Interviewer: What is the target?

Designer: A COG complex component COG2 C-terminal domain-containing protein from rosids, possibly just one domain of it. The site is a helical surface mixing hydrophobic and charged side chains.

Interviewer: The target sequence is: MQTFLDGERTSRYLASETKKEILLCAATEITDRYYELASDLVSVSRKTESSLQKIRLSAQRRAGASSDIADNNVSDTDKMCMQLFLDIQEYARNLFALGVEAVNIASYRSLWQCVAPADKQNTIKL

The starting minibinder, 68 residues long, is: MSKEELIERIKKAIDRFFEKFSPDSLLDDIEKYASSFGDDSIEEYPSRYRSRIPDSFKILLEIIKAIL

Predicted complex (target, then binder):
């Protein structure tokens, strides 16, 4: 009786440790790819908005600068980052459910820095 | 199968997933939810502006979980 149960526990323990190691490798690879995609989207969006702003400012100078472009509206890139910020938090919860702490993955920390608002940058740990 | 072989097969599956996945798919998922945002802070988002894993990533994570 004791030997049978001990054999089963040893098998489960070895598989569990191997599964954790493999999960971490997979999560790291997926997170690397997520960061690459998100950083590229944010970068392209920022460049597009900067280019449009320059075009609008040039047109304003010819029209006598009577536009109120500089308001306090959230830009399209900022809306994208806000949504990505919510998404990566849910992603981290899904990794935690698999036994992986996302904050220990370097590319997750990079992803957080990329999309988190300035006042939320320090909240990653908790 | 060895640990190294299983890891390599999983990495290949992830690579195949991302070969079909385009940045446009991720952008479409983001825009679906972000286009309704106002000037709100994250704490002020209504329930329909909520955290989500991109649907395709959720499927990938479920496949990995099922293998293990």
């Amino acid at each position: 009786m004791q030997t049978f149960l001990d054999g089963e526990r040893t098998s489960r323990y070895l598989a569990s440790e191997t599964k954790k190691e493999i999960l971490l490798c997979a999560a790291t690879e997926i997170t690397d790819r997520y960061y690459e995609l998100a950083s590229d989207l944010v970068s392209v969006s920022r460049k597009t908005e900067s280019s449009l702003q320059k075009i609008r400012l040039s047109a304003q100078r010819r029209a006598g600068a009577s536009s109120d472009i500089a308001d306090n509206n959230v830009s399209d890139t900022d809306k994208m980052c806000m949504q990505l910020f919510l998404d990566i938090q849910e992603y981290a919860r899904n990794l935690f459910a698999l036994g992986v702490e996302a904050v220990n993955i370097a590319s997750y920390r990079s992803l957080w820095q990329c999309v988190a608002p300035a006042d939320k940058q320090n909240t990653i740990k908790l | 199968m060895s640990k190294e072989e299983l890891i390599e097969r999983i990495k290949k599956a992830i690579d195949r997933f991302f070969e079909k996945f385009s940045p446009d798919s991720l952008l479409d998922d983001i825009e679906k939810y972000a286009s309704s945002f106002g000037d709100d802070s994250i704490e002020e988002y209504p329930s329909r502006y909520r955290s989500r894993i991109p649907d395709s990533f959720k499927i990938l994570l479920e496949i990995i979980k099922a293998i293990l």

How should we read the outcomes?

Designer: All structures and binding effects here are computed predictions, not measurements. Each design is built on, and compared with, the best so far, called the reference.

Interviewer: Verdict on G38->A + R50->Y + S51->H?

Designer: Strongly detrimental to predicted binding. In the reference, binder R50 makes a backbone hydrogen bond with target Q83, and binder S51 meets target L86 and hydrogen-bonds to R93. The binder's loop residue G38 only skims the target. Bulkier residues may fit poorly, but this design cannot be placed reliably.

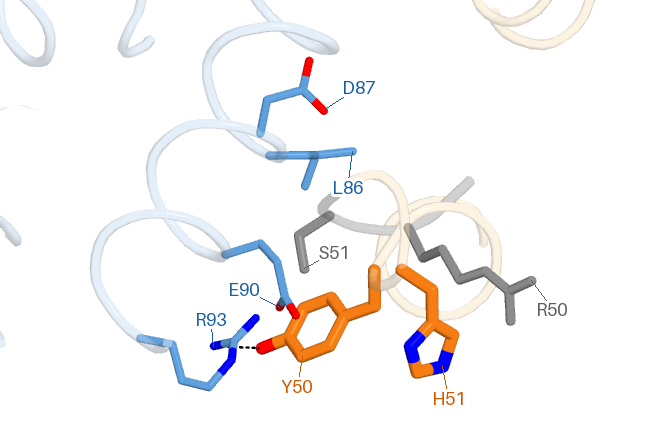
R50->Y + S51->H, with old side chains gray, new ones orange, and target L86, D87, E90 and R93 blue. The close-ups each come from a single predicted structure, whose polar contacts are dashed; the description keeps to bonds found in a majority of the models.

Interviewer: Which way does affinity move with L26->R + D40->E?

Designer: Sharply downward, in the prediction. L26, on the binder's second helix, rests against target L37 and L41; arginine loses that contact and the binder shifts. Neither acid at binder position 40 holds the target, so putting a charge on a hydrophobic patch is the likelier cause.

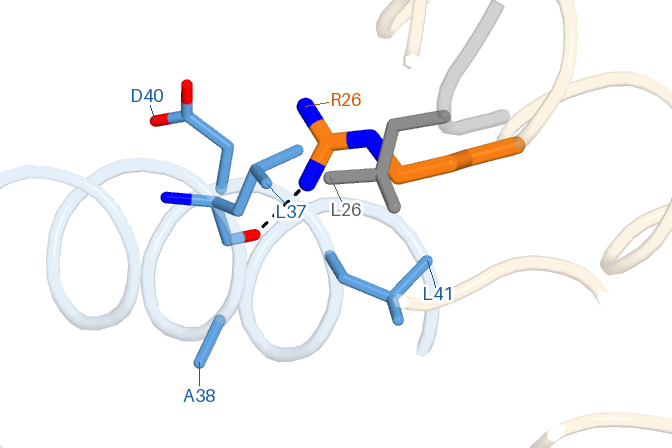
L26->R with target L37, D40 and L41, the old binder overlaid on the new pose.

Interviewer: Can you tell me how binding shifts, if at all, with A34->L + D39->E?

Designer: It is predicted to shift downward. Leucine meets target K79 just as alanine does, while glutamate loses aspartate's contact with target N73. Binder I30 also leaves target Q83. The longer side chains find no new partners.

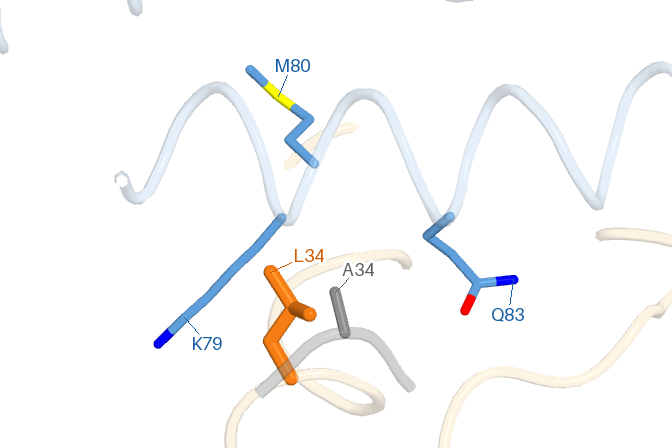
A34->L with target K79, M80 and Q83.

Interviewer: Could I30->Q + L68->V cost the binder some grip?

Designer: No, the modelled grip stays about the same, and the reference stands. Glutamine gives up target M80, Q83 and L84. The terminal valine stays against target I22 and L23 but loses a backbone hydrogen bond to K19. The binder shifts, and new contacts, including its F18 with target Y34, may compensate.

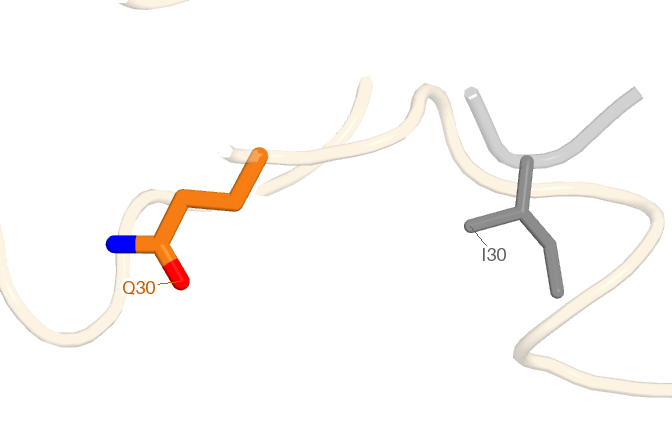
I30->Q, the old binder overlaid on the new pose.

Interviewer: Verdict on D15->G + D39->Q?

Designer: Predicted to be very detrimental. The edits remove a salt bridge to target R33 and replace the side chain touching target N73, and no trustworthy pose emerges. Glycine may also destabilize the first helix, outweighing any relief from repulsion by target E29.

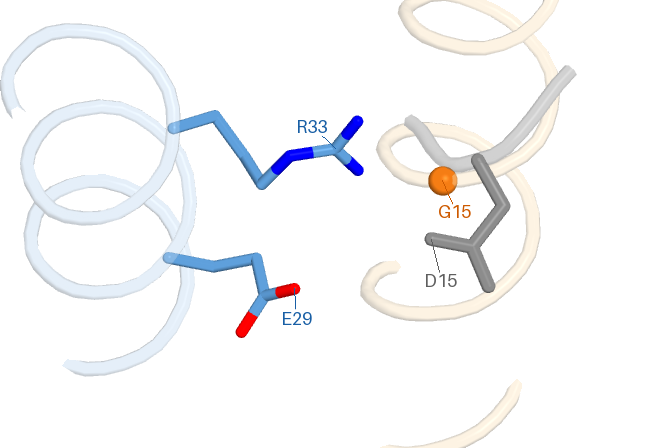
D15->G with target E29 and R33.

Interviewer: Where does affinity go with K3->V + R50->E + K65->E?

Designer: Downward, as computed. Valine keeps target T18 but loses I22 and the salt bridge to E21. Binder E50 lacks the backbone hydrogen bond to target Q83, while binder E65 still meets target L98. All three edits remove positive charge, which may suit this site's acidic residues poorly.

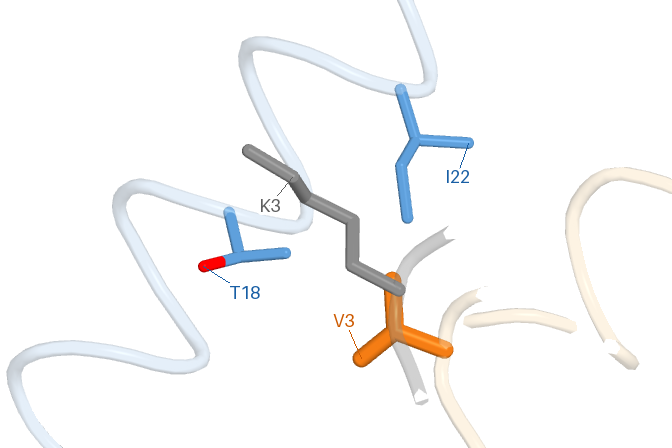
K3->V with target T18 and I22, the old binder overlaid on the new pose.

Interviewer: How does binding shift, if at all, with D39->P + I53->V?

Designer: Predicted binding shifts downward. Proline loses target N73, and valine, on the third helix, loses target Y91 and N94. Valine may simply be too short, though either edit could be responsible.

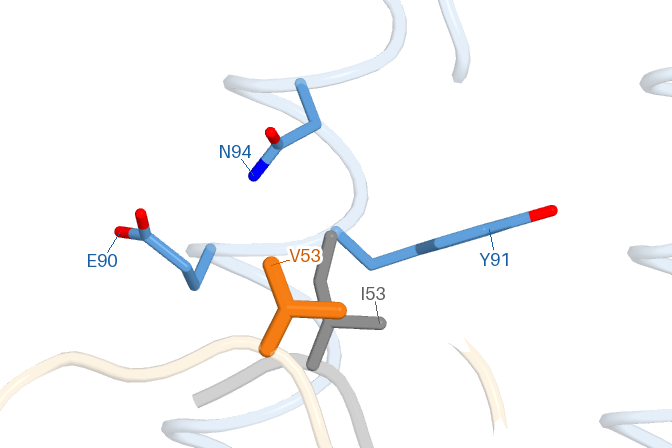
I53->V with target E90, Y91 and N94.

Interviewer: Could L27->S + F37->D cost some grip?

Designer: Yes, the predicted grip loosens. Binder L27 leans on target L41, and binder F37 covers target K79, M82 and Q83. Their small polar replacements keep none of this, probably for lack of reach and nonpolar surface, and the binder moves.

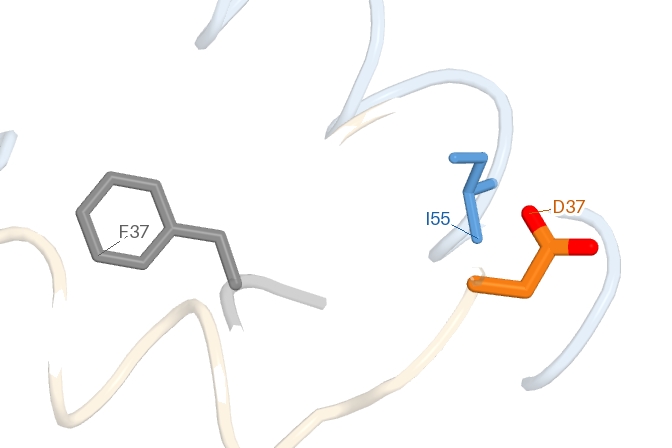
F37->D with target I55, the old binder overlaid on the new pose.

Interviewer: Verdict on I42->V + L68->E?

Designer: Roughly neutral in the prediction, so neither edit is kept. Binder position 42 has no lasting contact either way. Glutamate trades target K19, I22 and L23 for a backbone hydrogen bond to S11. The pose shifts, and added contacts with target F4 and Y34 may offset the loss.

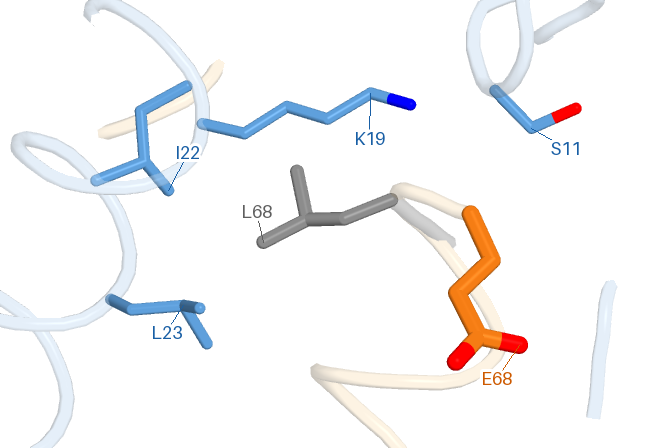
L68->E with target S11, K19, I22 and L23.

Interviewer: Which direction does affinity take with I7->F + P54->H?

Designer: Downward, as modelled. Phenylalanine only grazes target I22, where isoleucine sits snugly. Histidine swaps proline's contact with target Y34 for D87 and E90, hydrogen-bonding to the latter. However, the binder repositions and its second helix loses some original contacts, which may outweigh that bond.

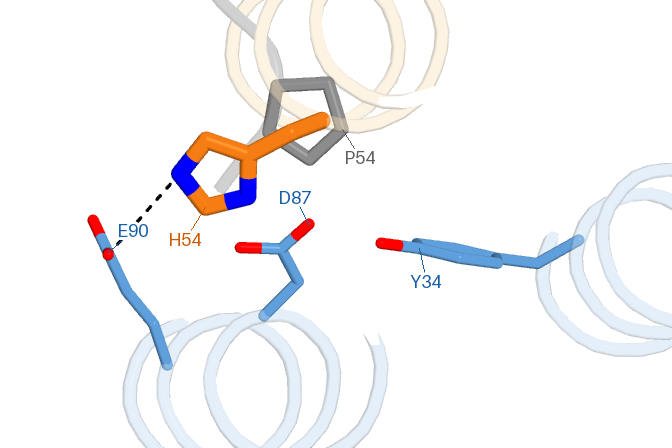
P54->H with target Y34, D87 and E90.

Interviewer: Can you say how binding shifts with F37->L + D40->E?

Designer: The computed shift is downward. Leucine loses the ring's contacts with target K79, M82 and Q83, while binder position 40 stays unengaged. In this pose, being hydrophobic seems insufficient without phenylalanine's size or shape.

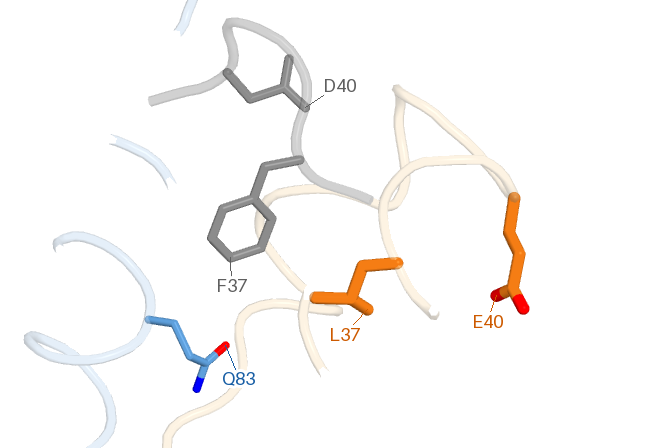
F37->L + D40->E with target Q83, the old binder overlaid on the new pose.

Interviewer: Could I42->K + P54->A cost the binder some grip?

Designer: No, the predicted grip tightens, and this becomes the reference. Lysine, like isoleucine before it, has no firm contact. Alanine leaves target Y34 for D87 and E90, while binder K58 and L61 gain target N94. Removing proline may let the third helix settle better, but histidine removes it too, so small size or the accompanying edits may matter.

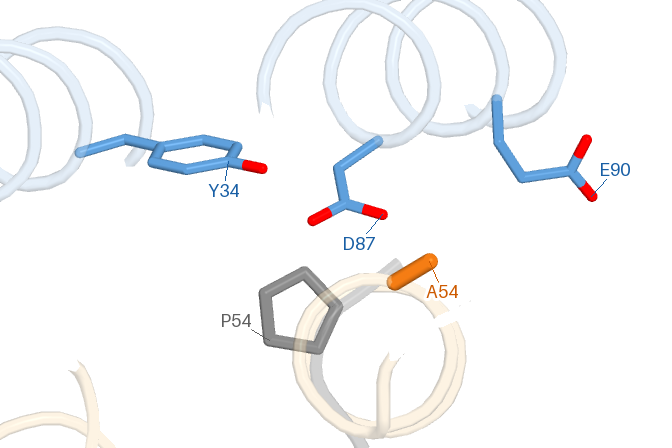
P54->A with target Y34, D87 and E90.

Interviewer: Verdict on L6->F + F21->Q + R50->E?

Designer: Highly detrimental, by prediction. Binder F6 sits closer against target I22, but glutamine loses a light contact with target L37. Binder R50 brushes target Q83 and E90, whereas glutamate brushes Q83 and D87, where like charges may repel.

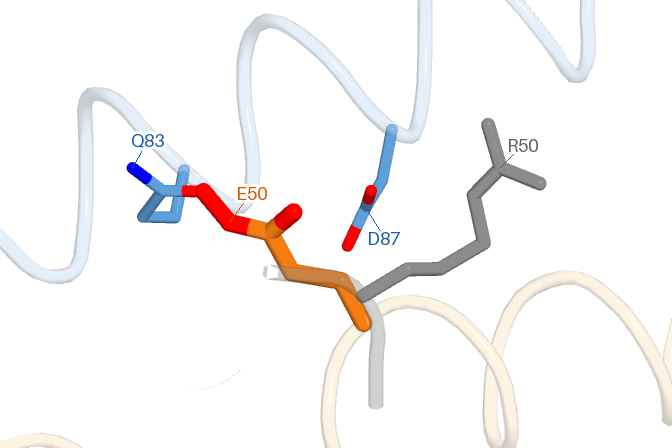
R50->E with target Q83 and D87, the old binder overlaid on the new pose.

Interviewer: Which way does affinity move with D39->R + P46->Q + F57->I?

Designer: Upward, in the prediction, and all three edits join the reference. Arginine reaches target L52 from a previously idle position. Glutamine replaces proline's faint touch on target L86 with contacts to L41, S45 and M80. Isoleucine keeps target Y34 and Y91 but loses I30. The pose shifts, so the gain may reflect a reseated third helix rather than any single edit.

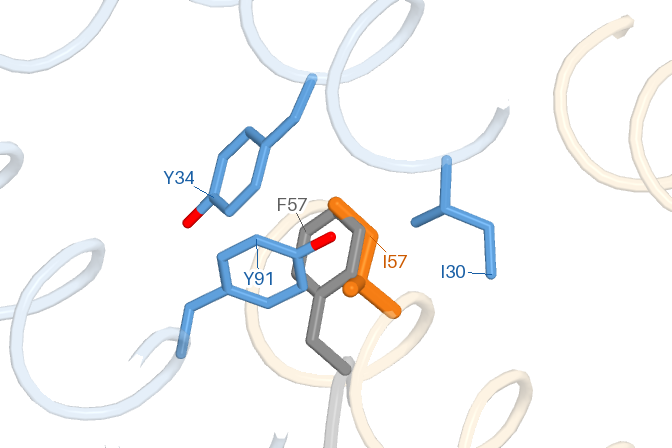
F57->I with target I30, Y34 and Y91.

Interviewer: How does binding shift, if at all, with K11->M + F18->W + I57->R?

Designer: It is predicted to fall steeply, leaving the pose uncertain. Binder K11 hardly reaches target E29, but binder F18 lies against target I30, R33 and L37, and binder I57 against target Y34 and Y91. Extra bulk or buried charge could disrupt this largely hydrophobic center.

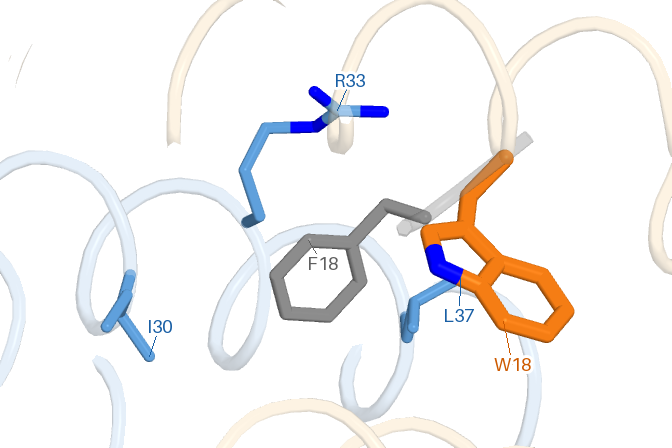
F18->W with target I30, R33 and L37, the variant overlaid on the earlier pose.

Interviewer: Could Q46->E + I53->L + I64->W cost some grip?

Designer: Yes, the modelled grip loosens greatly. Glutamate loses target L41, S45 and M80; leucine keeps target Y34 but drops L37; tryptophan leaves target A26 and merely skims I30. The binder shifts, suggesting that its third helix tolerates this mix of charge and shape poorly.

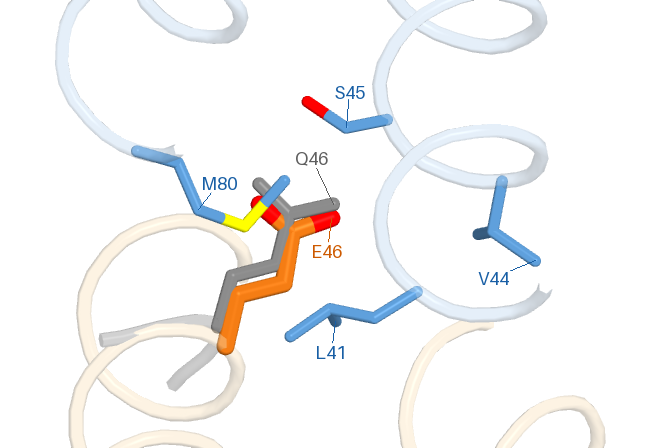
Q46->E with target L41, V44, S45 and M80.

Interviewer: Verdict on L27->Q + L68->A?

Designer: Beneficial to predicted binding, making this the reference. Glutamine has less contact with target V44 than leucine does. Alanine touches target K19 and L23 but loses I22 and the backbone hydrogen bond. Those losses don't explain the gain, though changes elsewhere might: binder R39 reaches target I55, binder Q46 hydrogen-bonds to target T48, and binder I57 meets target I30.

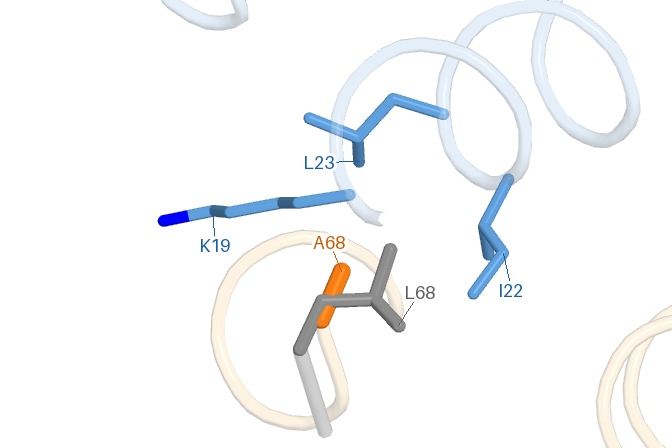
L68->A with target K19, I22 and L23.

Interviewer: Which design is best overall?

Designer: That one, predicted to be far better than the start. It carries L27->Q + D39->R + I42->K + P46->Q + P54->A + F57->I + L68->A.

Its sequence is: MSKEELIERIKKAIDRFFEKFSPDSLQDDIEKYASSFGRDSKEEYQSRYRSRIADSIKILLEIIKAIA

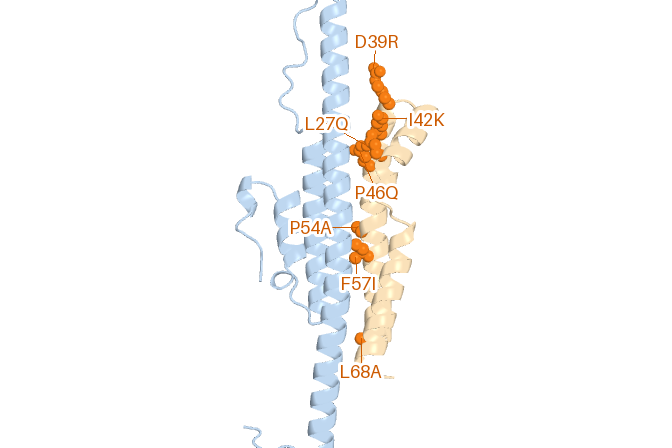
The final complex, with the target pale blue, the binder pale orange, and side chains that differ from the start as orange spheres.

Interviewer: So what does this target want from a binder?

Designer: The predictions favor a hydrophobic center, with binder I14, F18, L26, I53, I57, L61 and I64 covering target A26, I30, Y34, L37, L41 and Y91. Around it they favor complementary charges: binder K3, D15, R50 and K58 pair with target E21, R33, D87 and E90, respectively.

Along the binder's third helix, they favor a long arginine at 39 reaching target L52 and I55, a neutral hydrogen-bonding glutamine at 46 beside target T48, and a small alanine at 54. Binder position 68 is tolerant.

Because the edits come in groups, the cautions are inferences. The predictions argue against charge at binder positions 26 and 57, glutamate at 46 and 50, glycine at 15, tryptophan at 18 and 64, and reshaping I53. In the starting pose, they also favor keeping the ring at 37.